Researcher: The target is a Bacterial toxin 35 domain-containing protein from Bacillota, possibly just one domain of it: MEVKKSNHHWEKLVPDKNWGKIKEMIIDVVQNGADIPYKSVSSRVKMVNGYLVQVTYKKLPDGTIRISDAWVK

The starting binder is a nanobody: QVQLVESGGGLVQPGGSLRLSCAASGSGLRLYDVGWYRQAPGEQRESVASMTNGGRTNYADSVKGRFTISRDNAKNTVALQMNSLKPEDTAVYYCHAEVVIRGVLLPYWGQGTQVTVSS

This is the structural model for those sequences.
């Protein structure tokens, strides 16, 4: 999966790149993170176990959220 | 990981009603699209009702006006109200939840609950 690629640096937080753990961190950032300017897309960030995690998403007119990408800074 | 457990199935006469419930554990459902599927013996599993994480619903033509999907994010549950049941609604009903990340679907399925509509 694109999100698990080495240039997303998930091994810093999740050494085995367990998708279940990564997914839960991504969901947490979308729900509880802070809004941050990033290119032309919606984005949030949150500190997770000492690392900053950034997630990008789209919010559709009906309120549906689609997560686009996520990485560890 | 999300675990889904359905309940509320049973035997009902034509014209009757049932309410299916699906309890989720392991993760909250707020960012999940949820749905109900069904499969009769010898048939392909088919979508019955779905709801996006933003609340948009879709129904199979065969159940429109009779079935209503709902969710309660605080209780972490999904429900399917089934009214005016017909023999052709007889099937195993499965709760489904998925999160979409970068266009990739991450699905979870319940074990299923039997609904039988018979005289």
């Amino acid at each position: 999966m694109e999100v698990k690629k080495s240039n997303h640096h998930w091994e810093k937080l999740v050494p085995d790149k367990n998708w279940g753990k990564i997914k839960e961190m991504i969901i947490d950032v979308v729900q509880n993170g802070a809004d941050i300017p990033y290119k032309s897309v919606s984005s949030r960030v949150k500190m997770v176990n000492g690392y900053l995690v950034q997630v990008t998403y789209k919010k559709l007119p009906d309120g549906t959220i689609r997560i686009s990408d996520a990485w560890v800074k | 990981q999300v675990q889904l457990v359905e309940s509320g199935g049973g035997l009902v006469q034509p014209g009757g009603s049932l309410r299916l419930s699906c309890a989720a554990s392991g993760s909250g459902l707020r960012l999940y699209d949820v749905g109900w599927y069904r499969q009769a013996p010898g048939e392909q599993r088919e979508s019955v009702a779905s709801m996006t994480n933003g609340g948009r619903t879709n129904y199979a033509d065969s159940v429109k006006g009779r079935f209503t999907i709902s969710r309660d994010n605080a209780k972490n549950t999904v429900a399917l109200q089934m009214n005016s049941l017909k023999p052709e609604d007889t099937a195993v009903y499965y709760c489904h939840a998925e999160v979409v990340i970068r266009g990739v679907l991450l699905p979870y399925w319940g074990q299923g609950t039997q609904v039988t509509v018979s005289s």

How does it sit, numbering each chain sequentially rather than by an antibody scheme?

Modeller: All structures and outcomes here are computed, not measured, and real binding may differ. In CDR1, Leu31 rests against the target's Ile27, Val30, Gln31 and Ile65, and Asp33 pairs with target Arg66. CDR2 lies along the target's Asp62 to Ile65, while CDR3 reaches its N-terminus, helical residues Trp19, Lys23 and Ile26, and the strand around Ile67.

Researcher: Is binding lost with N53L and L106V?

Modeller: Yes, predicted binding declines sharply, with no reliable pose. The binder's Asn53 hydrogen-bonds to the backbone of target Ile65, which a leucine side chain cannot do, and valine has less reach than Leu106 toward target Trp19 and Lys23. Either could matter.

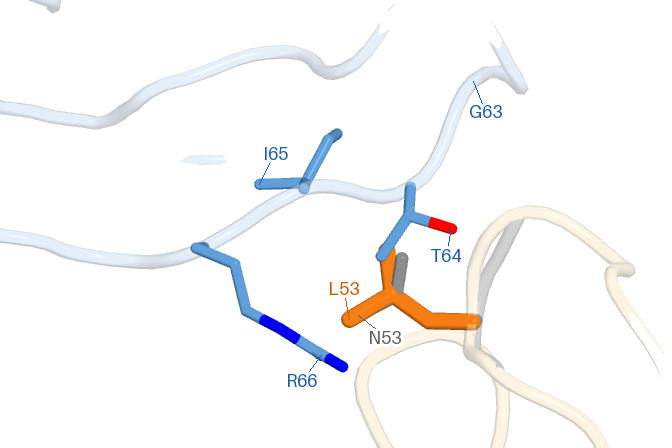
N53L near target Thr64 and Ile65, with the old side chain gray, the new one orange and target residues blue. Only one of the repeated predictions is pictured each time, with dashes for its possible hydrogen bonds; some don't hold up in repeat predictions, and the text doesn't count them.

Researcher: Which way does binding move with N53D and I101V?

Modeller: Neither way appreciably, as predicted, though the pose changes. Asp53 has no stable target contact, and Val101 meets target Ile27 instead of Trp19, Ile26 and Ile67. The starting design remains the incumbent.

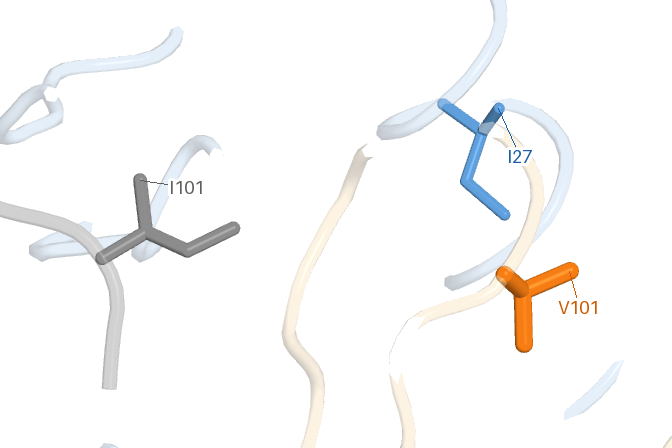
I101V beside target Ile27, with the old binder laid onto the new pose.

Researcher: True or false: G54S with R56V costs some binding.

Modeller: True, the predicted loss is large, and the binder has no dependable placement. Its Gly54 skims target Asp62, Gly63 and Thr64, perhaps leaving little room for serine, while valine may not reach Asp62 as Arg56 does.

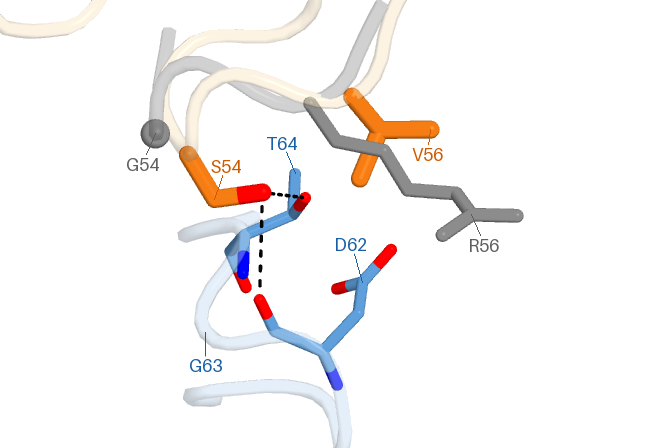
G54S and R56V beside target Asp62, Gly63 and Thr64.

Researcher: Does binding suffer with L31S and N53T?

Modeller: Yes, severely in the prediction, which gives no trustworthy pose. Serine probably covers Leu31's largely hydrophobic target patch poorly, and threonine may miss Asn53's bond to target Ile65.

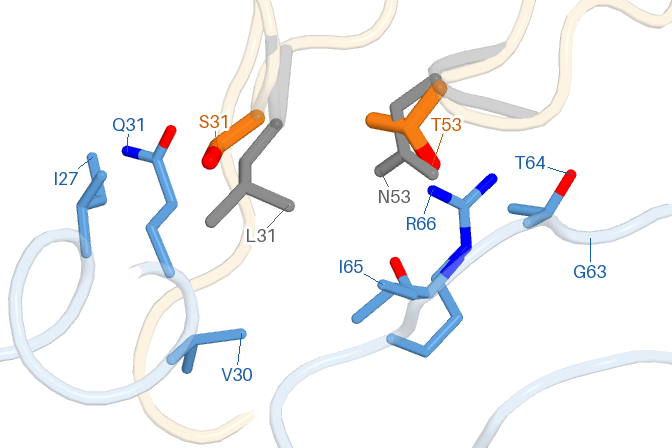
L31S and N53T near target Ile27, Val30, Gln31 and Ile65.

Researcher: What is the direction for I101L with Y108S?

Modeller: Predicted binding stays about level. Leu101 keeps target Trp19 and Ile67 and trades Ile26 for Val3. Ser108 gives up only Tyr108's faint touch on target Lys23. Hydrogen bonds from the binder's Tyr32 and Arg102 also go, with no evident net cost. Neither mutation is kept.

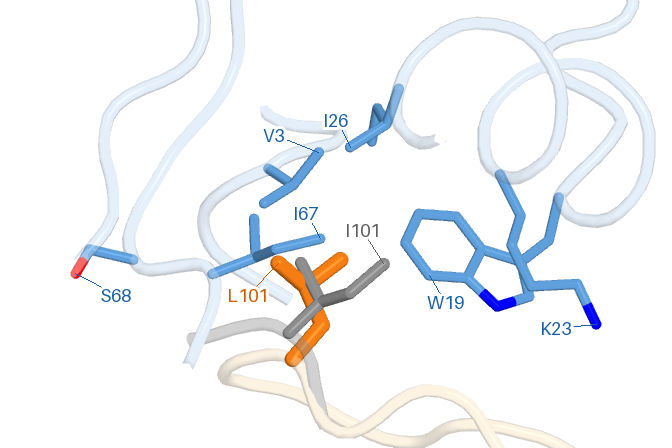
I101L among target Val3, Trp19, Ile26 and Ile67.

Researcher: True or false: V100G with R102P weakens binding.

Modeller: False, predicted binding improves, and this mutant becomes the incumbent. The contacts don't readily explain it. Gly100 loses valine's packing against target Arg66. Pro102 keeps target Ser68 but forfeits arginine's salt bridges to Glu2 and Asp69 and its backbone bond to Ile67. Elsewhere, the binder's Val99 gains target Ile27. Proline may stiffen CDR3 helpfully, but neither mutation is tested alone.

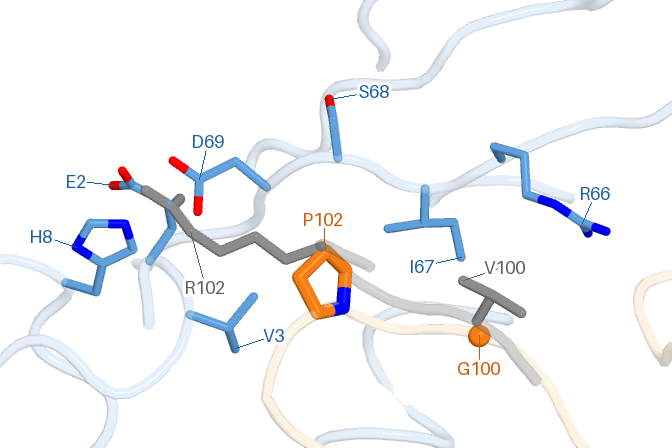
V100G and R102P near target Glu2, Arg66, Ser68 and Asp69.

Researcher: Is binding lost with G54Y and V99Y?

Modeller: Yes, modelled binding falls far below the incumbent's, and no clear pose emerges. Both add bulky rings, which might crowd the target around Gly63, beside the binder's Gly54, or around Lys23 and Ile27, where the binder's Val99 nestles.

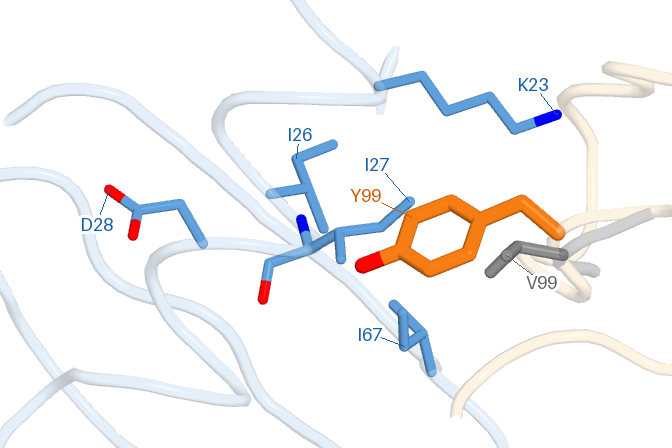
V99Y near target Lys23, Ile26 and Ile27.

Researcher: Where do R30D and G54D take binding?

Modeller: Steeply downward in the prediction, leaving the placement uncertain. The binder's Arg30 only grazes target Gln31, so little direct contact is at stake there. Asp54 would put a negative charge near target Asp62, a plausible source of repulsion.

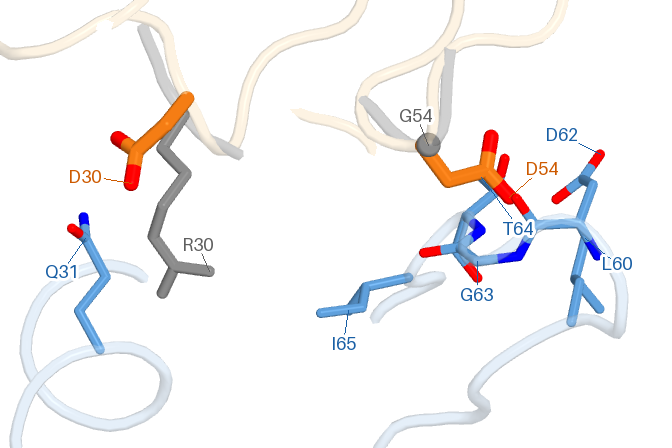
R30D and G54D near target Gln31, Asp62 and Thr64.

Researcher: True or false: T52Q with I101F costs binding.

Modeller: True, a large loss is predicted. Gln52 preserves the hydrogen bond to target Thr64, and Phe101 swaps target Val3 for Trp19 while keeping its other partners. Backbone bonds from the binder's Gly103 and Leu106 disappear, so the ring may displace CDR3, but the contacts hardly explain so large a drop.

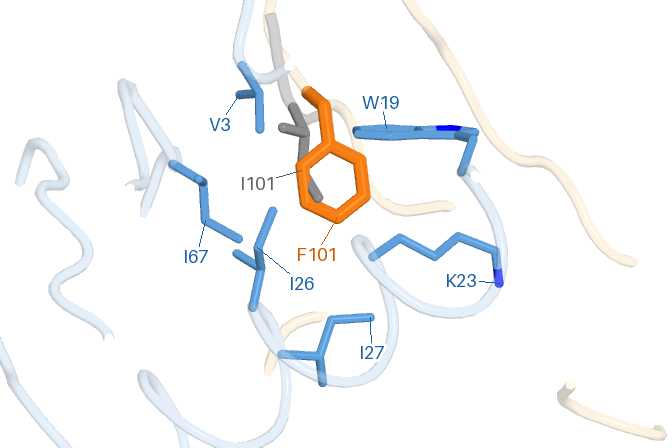
I101F among target Val3, Trp19, Lys23, Ile26 and Ile67.

Researcher: Does binding decline with T52A and G103L?

Modeller: Yes, it is expected to weaken. Ala52 cannot make threonine's hydrogen bond to target Thr64, and the binder's Arg56 stops packing against target Asp62. Leu103 keeps the backbone bond to target Lys4 and adds packing there and on Glu2, apparently without compensating.

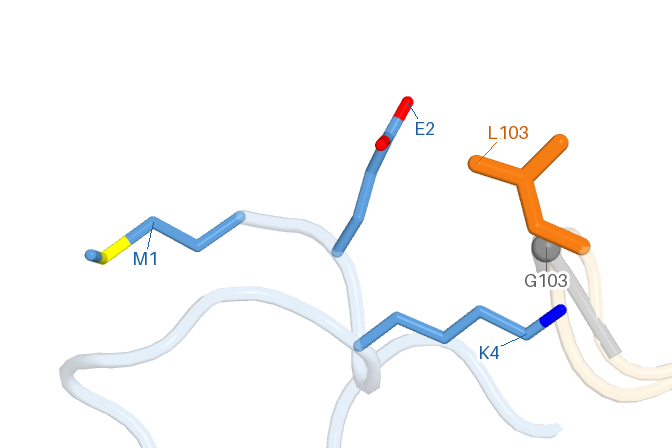
G103L beside target Met1, Glu2 and Lys4.

Researcher: Which direction for D33I with R56K?

Modeller: Far downward, as computed, with no settled pose. Isoleucine cannot replace Asp33's salt bridge to target Arg66. Lysine retains Arg56's charge but may pair differently with target Asp62.

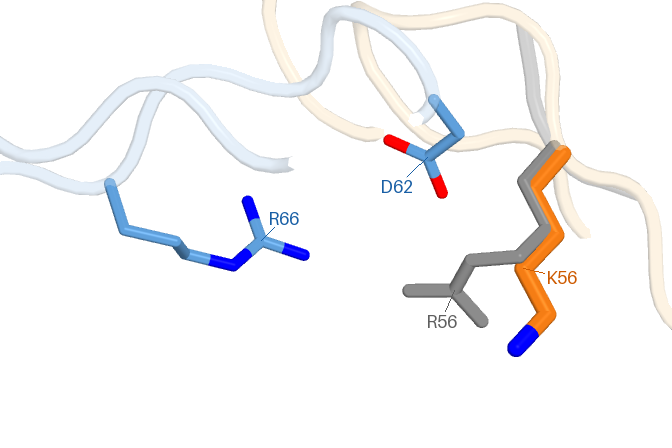
R56K near target Asp62 and Arg66.

Researcher: True or false: L31V with N53Y sacrifices binding.

Modeller: True, predicted binding drops heavily, and the pose is unresolved. Valine may underfill Leu31's patch around target Ile27, and tyrosine is probably too long to reproduce Asn53's bond to the target backbone.

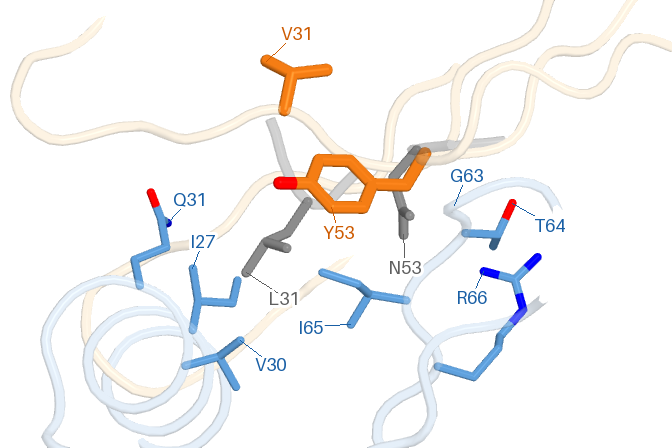
L31V and N53Y near target Ile27, Val30 and Ile65.

Researcher: Is binding lost with I101V and P102F?

Modeller: Yes, the predicted decline is large. Phe102 spreads well beyond proline's contact with target Ser68, reaching Trp19 and Ile26 among others. However, Val101 loses target Val3, Lys23 and Ile67, and the binder's Val99 leaves target Ile27. The ring may gain contact at its neighbours' expense.

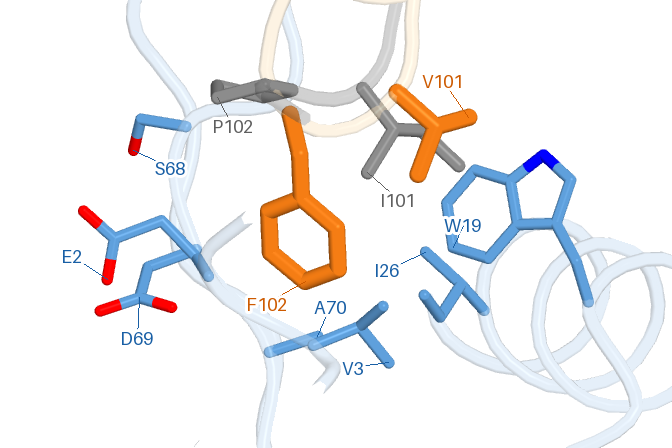
I101V and P102F among target Trp19, Ile26 and Ser68.

Researcher: How does binding shift with G100V and Y108H?

Modeller: Upward in the prediction, making this mutant the incumbent. Restored Val100 lies against target Arg66 again, whereas glycine only brushes Ile67. His108 hydrogen-bonds to target Lys23, which tyrosine scarcely reaches. Either or both could account for the gain.

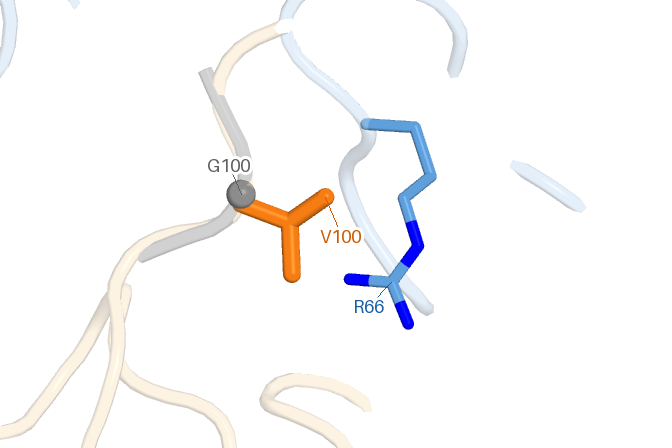
G100V beside target Arg66.

Researcher: True or false: N53D with I101T reduces binding.

Modeller: True, greatly as modelled, with no credible pose. Asp53 may miss the bond to target Ile65, but it is tolerated alongside Val101 in the starting background. That casts suspicion on threonine's hydroxyl among target Val3, Ile26 and Ile67, although the backgrounds differ.

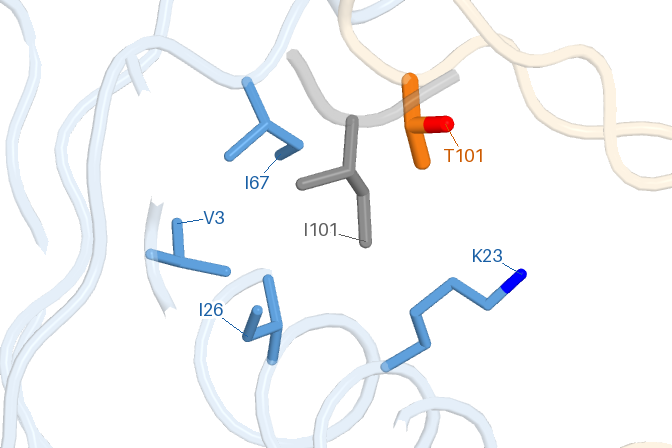
I101T among target Val3, Lys23, Ile26 and Ile67.

Researcher: Does binding fall with Y32F and D33N?

Modeller: Yes, a steep fall is predicted. Phe32 still touches target Ile27 but lacks the hydroxyl for bonding to Lys23. Neutral Asn33 loses the salt bridge to target Arg66, which also parts from the binder's Val100. Earlier mutants shed the Tyr32 bond without net harm, so the charge is the likelier cause.

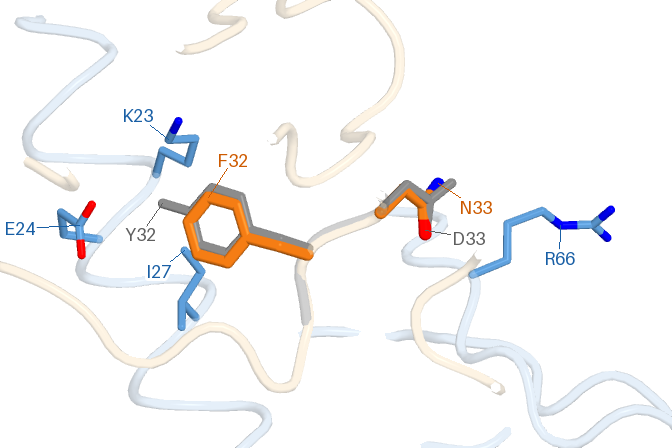
Y32F and D33N near target Lys23, Ile27 and Arg66.

Researcher: Which way with N53V and V104M?

Modeller: Sharply downward in the prediction, without a reliable placement. Valine removes the Asn53 amide that bonds to target Ile65. The binder's Val104 only skirts target Lys4 and Trp19, so methionine's part is unclear.

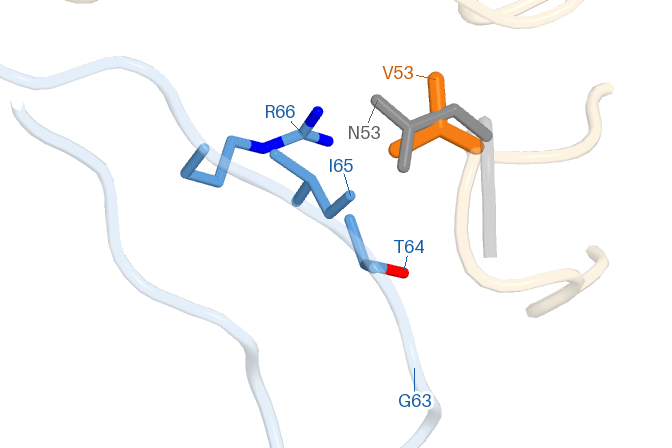
N53V near target Thr64, Ile65 and Arg66.

Researcher: Which design is best overall?

Modeller: The one carrying R102P and Y108H, with Val100 restored. It is predicted to bind far better than the start, through a confidently modelled interface: QVQLVESGGGLVQPGGSLRLSCAASGSGLRLYDVGWYRQAPGEQRESVASMTNGGRTNYADSVKGRFTISRDNAKNTVALQMNSLKPEDTAVYYCHAEVVIPGVLLPHWGQGTQVTVSS

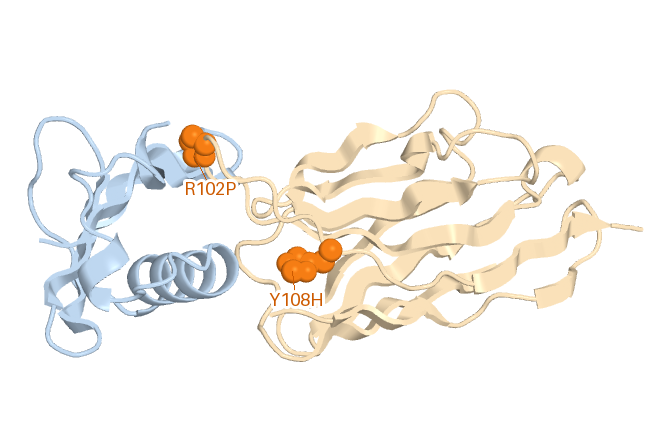
The final complex, target pale blue and binder pale orange, with the R102P and Y108H side chains as orange spheres.

Researcher: What does this target want from a binder?

Modeller: The mutations come in pairs, so individual preferences are inferences. Along the target's strand, the predictions favor polar partners: acidic Asp33 for target Arg66, Thr52 hydrogen-bonding to target Thr64, and Asn53 for the backbone of target Ile65, with Arg56 facing target Asp62 nearby. Against its hydrophobic helical residues, they favor aliphatic side chains: Leu31, Val99, and isoleucine or leucine at binder position 101. Elsewhere in CDR3, they favor Val100 and Pro102 together with His108 bonding to target Lys23.

They disfavor mutants that neutralize the binder's Asp33, shrink Leu31, enlarge Gly54, make Asn53 hydrophobic, or put aromatic rings at positions 99, 101 or 102, even where a ring adds contacts.